# Shaping a nanobody against the thioesterase PaaI

A phenylalanine sits on a strand of the bacterial acyl-coenzyme A thioesterase PaaI, with aliphatic side chains and a pair of arginines nearby. This surface is the target for a 117-residue nanobody. All structures and binding outcomes here are computed, not measured.

Target sequence: MKDPFMAHLGFAVLHLAPGEAVVAGEVGEAHLNLHGTAHGGFLYALADSAFALASNSRGPAVALSCRMDYFRPLALGARVEARAKEVNLSRRTATYEVEVVAEGKKVALFIGTVFRLGGEAA

Starting nanobody: EVQLVESGGGLVQTGGSLRLSCTASGSLSSLFYTGWYRQVPGTQYELVAGIINDWLIYYEDSVKGRFTISRDNAKNTLYLQMNSLKPEDTGMYYCAGVRRPDLSDSWGQGTQVTVSS

Backbone model:
Amino acid sequence: MKDPFMAHLGFAVLHLAPGEAVVAGEVGEAHLNLHGTAHGGFLYALADSAFALASNSRGPAVALSCRMDYFRPLALGARVEARAKEVNLSRRTATYEVEVVAEGKKVALFIGTVFRLGGEAA
Amino acid sequence: EVQLVESGGGLVQTGGSLRLSCTASGSLSSLFYTGWYRQVPGTQYELVAGIINDWLIYYEDSVKGRFTISRDNAKNTLYLQMNSLKPEDTGMYYCAGVRRPDLSDSWGQGTQVTVSS
Repeated sequence: MKDPFMAHLGFAVLHLAPGEAVVAGEVGEAHLNLHGTAHGGFLYALADSAFALASNSRGPAVALSCRMDYFRPLALGARVEARAKEVNLSRRTATYEVEVVAEGKKVALFIGTVFRLGGEAA
Repeated sequence: EVQLVESGGGLVQTGGSLRLSCTASGSLSSLFYTGWYRQVPGTQYELVAGIINDWLIYYEDSVKGRFTISRDNAKNTLYLQMNSLKPEDTGMYYCAGVRRPDLSDSWGQGTQVTVSS
């Protein structure tokens, strides 16, 4: 479900399934950097939102590490999607790849790993 | 290796309280994560509450407001204060710890909590 930060940024959840999530956003005036393109923080928040939804679809989990590489700028008004998929799932960790896509092009790539709080006895 | 020993379980009436303790053989503060889990025989373990990095606390929705997890690193003990107990809280309660870097689990033997109507 959408948290207050996602609501503030105008994000919409397009897809949610076990280990998968797609979140959409649109670059508004409040989301611009000094160069007039989408702020890297806005795109990071989009990717992080998809990551959080995908990872927590498997039970409670918290982020251990996240990183993001940016490939292309986005202009005001651009519609953008973050598409999370599970690339590894183990007892205490899971790793997700999140592609950030606009106009059919990859604009950024996010990798995140969570610590899973769920339990299994040895 | 850290060994964990639970205590404080027992038989209690609905609405009652219990405090579970988990004492570590090694330093509790060296554990990245400590938490409480419960199981009714024949079911999967259910996370009850956990502490990550000694400050980030999680509670399972059915226990929020009734249970409180805490650590006393000086006494090397993890606690679970259980108030307003219900029959569905009945189960074997385990404490677990996870240490870096390999995120290996250590679990106690469990302590039985039985809540009567």

Numbering is sequential along each chain, not an antibody scheme. Initially, binder F32, Y33 and V98 meet target F115, while binder Y33, L47, I52 and Y58 surround target L117. Binder D105 pairs with target R91 and R92. Each trial modifies the reference, meaning the best design so far.

## 1. F32W, R99K, P101E

Following these substitutions, the target is predicted to be bound better than by the starting design. In CDR1, W32 lies against target L64 and F115, as phenylalanine did, and its larger ring may cover them more fully. CDR3 positions 99 and 101 make no stable contact before or after. Elsewhere, binder L47 gains target G118, while binder W107 loses target G119 and E120. No substitution can be credited alone, and all three carry forward.

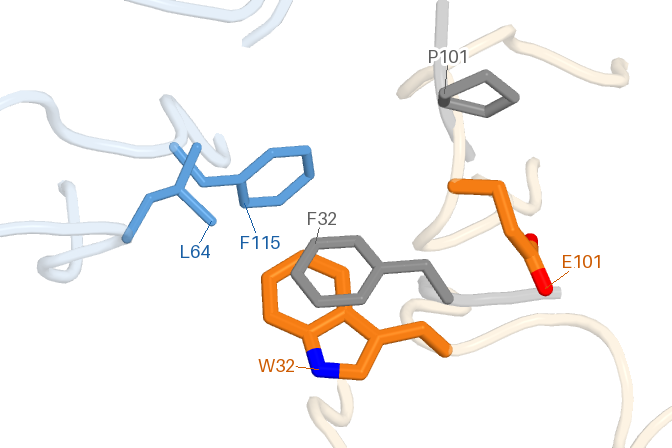
F32W and P101E with target L64 and F115, showing old side chains in gray, new ones in orange and target residues in blue. These views use one predicted model apiece and draw its polar contacts as dashes; only those that persist from model to model count as bonds in the text.

## 2. Y58F, L103K, D105L

Introducing these substitutions is expected to lower binding sharply. In the reference, CDR2 Y58 rests on target P60 and L117, and CDR3 L103 only grazes the target. The variant cannot be placed reliably, so its contacts are unknown. Leucine at binder 105 cannot form salt bridges with target R91 and R92, which is one plausible cost.

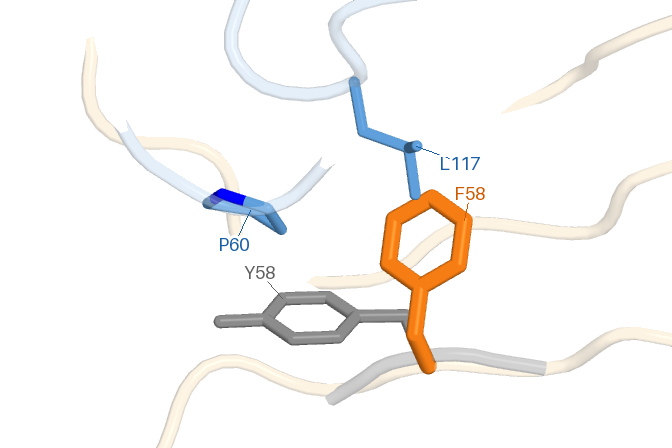
Y58F, overlaid on the reference pose, with target P60 and L117.

## 3. W32F, V98H, L103F, D105E

This set is a large predicted loss for binding. Binder W32 and V98 both touch target F115 in the reference, and here one shrinks while the other turns polar. D105E keeps the charge but lengthens its reach, and L103F adds bulk. With no dependable model of the complex, the cause stays open.

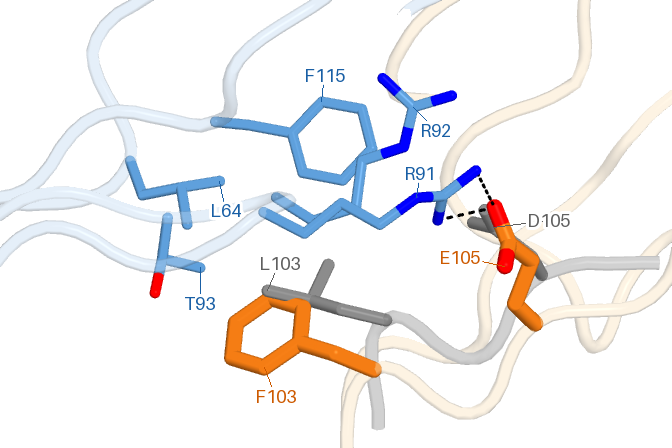
L103F and D105E with target L64, R91, R92, T93 and F115.

## 4. Y33M, I52F, L103Y, D105Y

For this combination, the prediction is greatly reduced binding. It removes the Y33 ring from target F115 and L117, enlarges binder positions 52 and 103, and takes away the acid facing the target arginines. Crowding or lost charge pairing could be responsible, but the modelled arrangement is too uncertain to say.

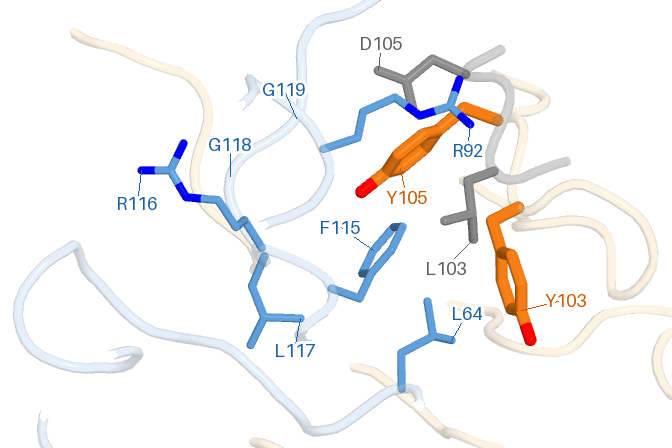
D105Y and L103Y with target L64, R92 and F115 through G119.

## 5. Y33I, Y58M, L103T

Following these substitutions, the target is expected to be bound far worse than by the reference. No trustworthy placement emerges, even with binder D105 retained. Both replaced tyrosines border target L117, so their flat rings may supply a fit that other hydrophobic shapes lack, although L103T could also contribute.

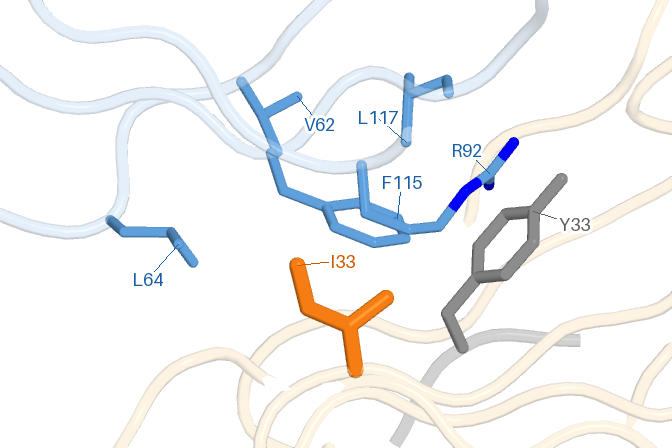
Y33I with target V62, L64, R92, F115 and L117.

## 6. L103K

Introducing L103K alone is predicted to lower binding. The leucine skims target L64, R92, T93 and F115, whereas lysine settles against T93 and F115. Binder V98 and D105 gain packing with the target arginines, and binder L47 loses target G118. Closer contact need not help: a positive charge beside a hydrophobic patch and target R92 probably costs more than it returns.

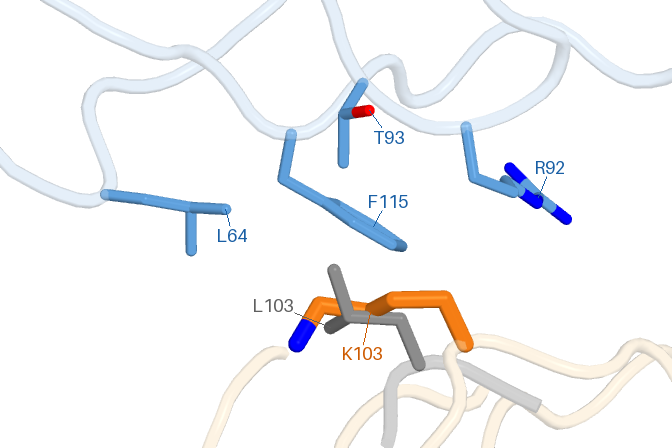
L103K with target L64, R92, T93 and F115.

## 7. Y33F, I52V, V98I, D105Y

Together these are a large computed loss for binding. The first three are conservative changes around target V62, F115 and L117, while D105Y replaces a salt-bridging acid with a bulky neutral ring. That makes it a natural suspect, but it is not isolated and the new contacts are unresolved.

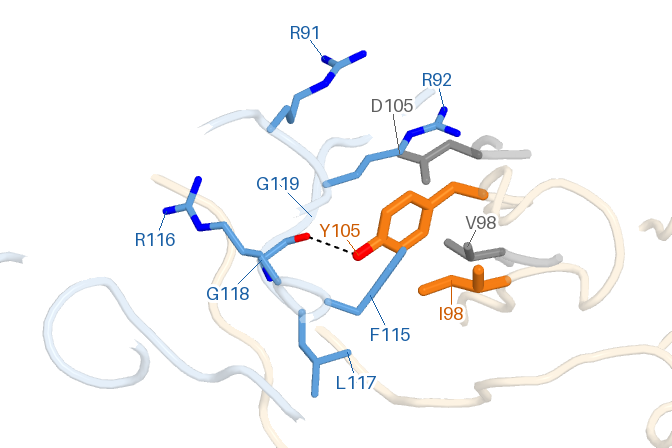
D105Y and V98I with target R91, R92 and F115 through G119.

## 8. S104E

For S104E, the prediction is essentially unchanged binding. Neither serine nor glutamate at this CDR3 position holds a contact with the target. An acid merely in the neighbourhood of target R91 seems to add little, and the reference stays.

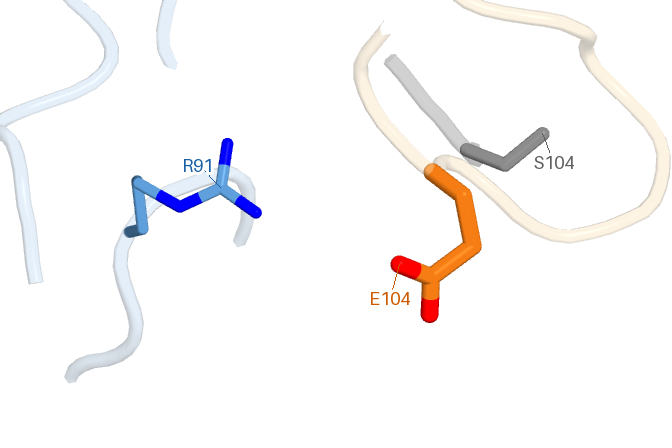
S104E with target R91.

## 9. Y33R, L56I, Y58F, D105T

Following these substitutions, predicted binding is far worse than for the reference. Y33R brings a positive charge to a position facing target F115 and L117, and D105T removes a negative one, both plausibly unwelcome near the target arginines. The CDR2 changes, near target P60 and V62, are chemically milder. No reliable structure is available to separate these effects.

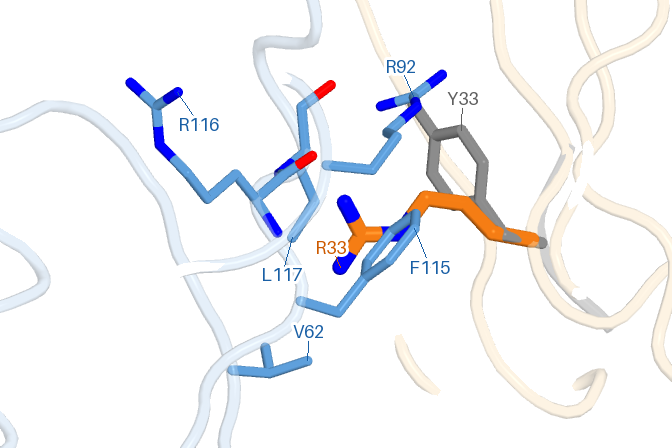
Y33R, overlaid on the reference pose, with target V62, R92 and F115 through L117.

## 10. I52L, Y58I, V98K, L103V

Introducing this set is expected to lower binding steeply. V98K puts a charge where valine met target F115, and the CDR2 substitutions reshape the surface covering target P60, V62 and L117. Either could spoil the hydrophobic fit, though the variant's position on the target is uncertain.

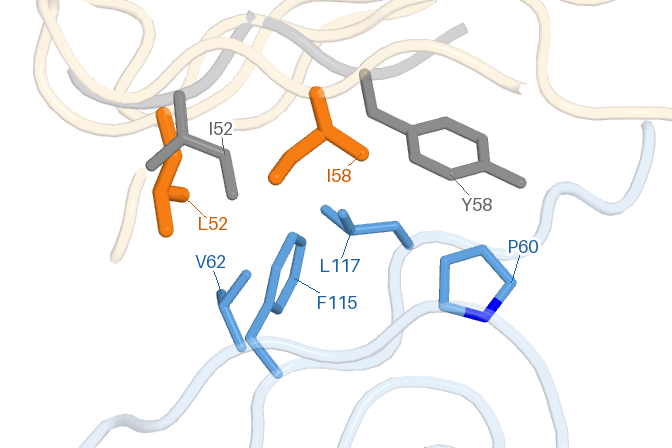
I52L and Y58I with target P60, V62, F115 and L117.

## 11. Y33P, I52V, L56V, Y58K

This combination is a large predicted loss for binding. Both tyrosines give up their rings beside target L117, and binder positions 52 and 56 shorten near target V62. Proline may also distort the binder backbone, but no convincing complex is found in which to check this.

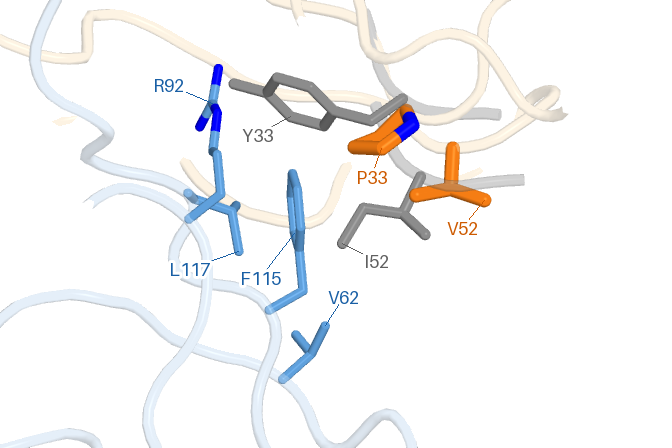
Y33P and I52V, overlaid on the reference pose, with target V62, R92, F115 and L117.

## 12. I52V

Taken alone, I52V has little predicted effect on binding. Isoleucine reaches target V62 and L117, while the shorter valine keeps only L117. The V62 contact therefore looks dispensable at this position, and I52V by itself is unlikely to explain trials 7 and 11. The reference is unchanged.

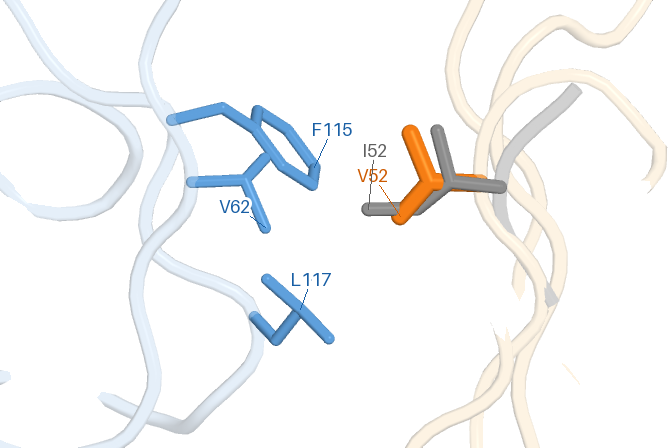
I52V with target V62, F115 and L117.

## 13. W32L, Y58D, V98Y, D105Y

Following these substitutions, the target is expected to be bound far more weakly. Around target F115, binder 32 shrinks and binder 98 grows. An acid appears by nonpolar target P60 and L117, while the acid facing the arginines disappears. The chemistry looks mismatched in several places, and modelling settles on no clear arrangement.

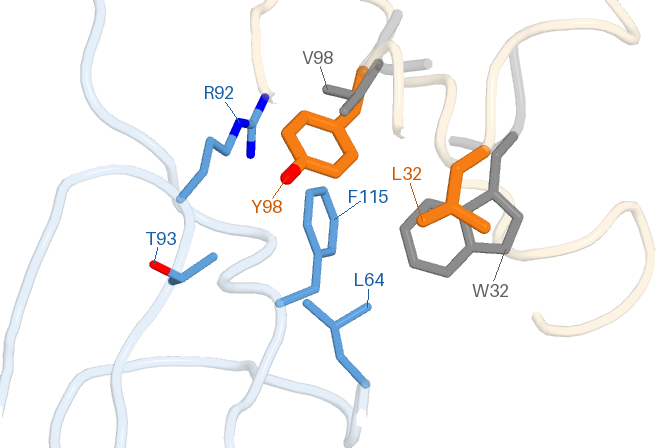
W32L and V98Y, overlaid on the reference pose, with target L64, R92, T93 and F115.

## 14. L28I, I52V, N53D, S104E

Introducing these substitutions is predicted to raise binding. Binder V52 again keeps target L117 and releases V62, and binder positions 28, 53 and 104 have no persistent contact before or after. The contacts do not explain the gain. Since I52V and S104E are each neutral alone, L28I, N53D or a combined effect may be responsible. All four enter the reference.

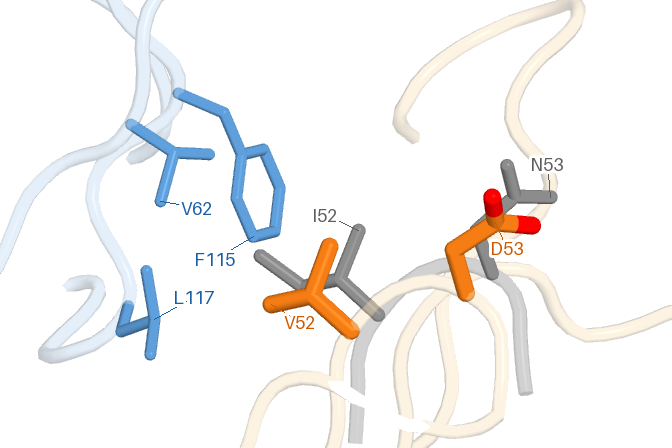
I52V and N53D with target V62, F115 and L117.

## 15. Y33M, V52L, Y58L, R100K

This set is a large computed loss for binding. The first three positions all meet target L117 in the reference, and CDR3 R100 lies against target L64. Losing both tyrosines echoes trial 5, but without a credible pose the other changes remain suspects too.

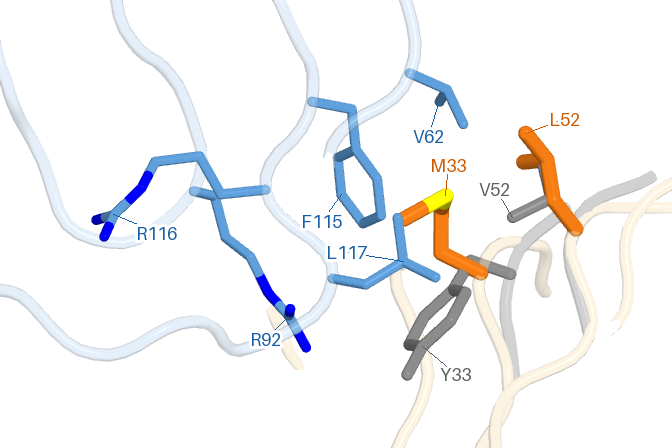
Y33M and V52L, overlaid on the reference pose, with target V62, R92 and F115 through L117.

## 16. Y33R

For Y33R alone, the prediction is greatly reduced binding. This single substitution is enough to leave the nanobody without a reliable placement. Tyrosine offers target F115 and L117 a neutral aromatic face, whereas arginine probably pays to bury its charge there and may be repelled by target R92.

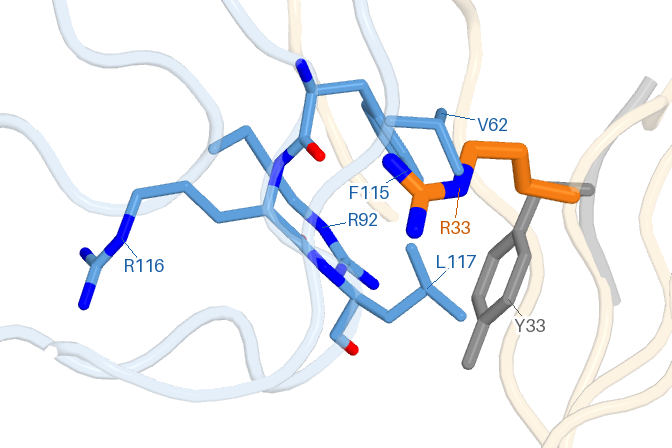
Y33R, overlaid on the reference pose, with target V62, R92 and F115 through L117.

## 17. W55V

Following W55V, the target is predicted to be bound better than by the reference. Neither residue at this CDR2 position makes lasting contact, but binder L103 now rests against target L64. The benefit is presumably indirect, perhaps through loop conformation. W55V carries forward.

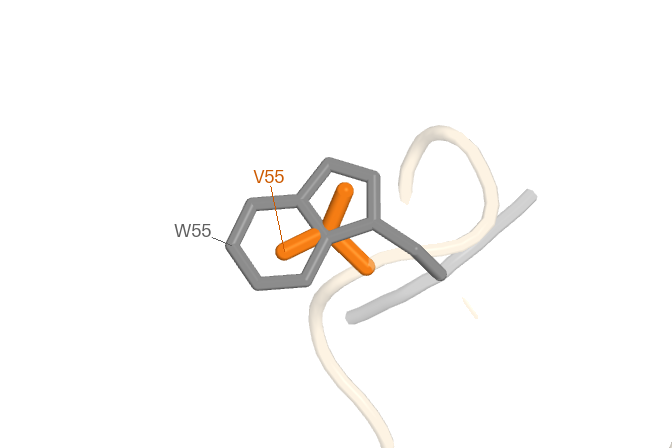
W55V, with no target residue close enough to be drawn.

## 18. Y33H, L56F, L103D

Introducing these substitutions is expected to lower binding severely. Histidine offers target F115 and L117 a smaller, more polar ring, phenylalanine adds bulk near target V62, and aspartate replaces the leucine touching target L64. Added polarity on this nonpolar surface is a plausible cause, though the new contacts cannot be established.

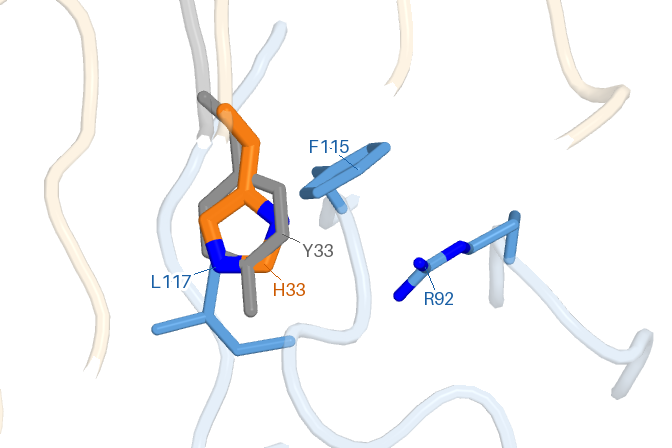
Y33H with target R92, F115 and L117.

## What the target asks of a binder

The best design comes from trial 17 and carries L28I, F32W, I52V, N53D, W55V, R99K, P101E and S104E. Its predicted binding is far better than that of the start, and its interface is modelled with confidence.

Final nanobody: EVQLVESGGGLVQTGGSLRLSCTASGSISSLWYTGWYRQVPGTQYELVAGIVDDVLIYYEDSVKGRFTISRDNAKNTLYLQMNSLKPEDTGMYYCAGVKREDLEDSWGQGTQVTVSS

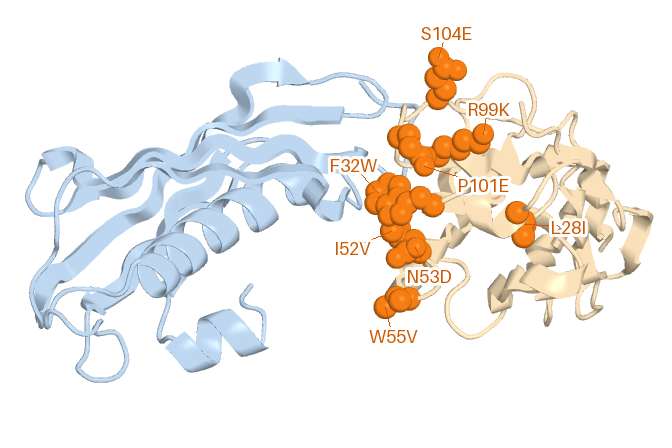
The final complex, with the target in pale blue, the binder in pale orange and side chains that differ from the start as orange spheres.

The predictions favor a hydrophobic cover over target F115 and L117. Binder W32 spans target V62, L64 and F115, binder Y33 bridges F115 and L117, and binder Y58 covers P60 and L117. The binder's aliphatic L47, V52, V98 and L103 fill in around these rings, with isoleucine serving about equally at 52.

Polar contacts complete the interface. Binder D105 forms salt bridges with target R91 and R92, framework Y37 hydrogen-bonds to target R92 and the L117 backbone, and binder R100 hydrogen-bonds to the backbone of target L64. Outside the contact surface, valine is favored over tryptophan at binder 55.

The clearest things to avoid are arginine at binder 33 and lysine at 103, each predicted to weaken binding alone. Support for keeping W32, Y58, V98 and D105 is less direct, because they change only in combinations. Overall, the predictions favor aromatic rings at binder 32, 33 and 58, compact nonpolar side chains around them, and an aspartate facing the target's arginines.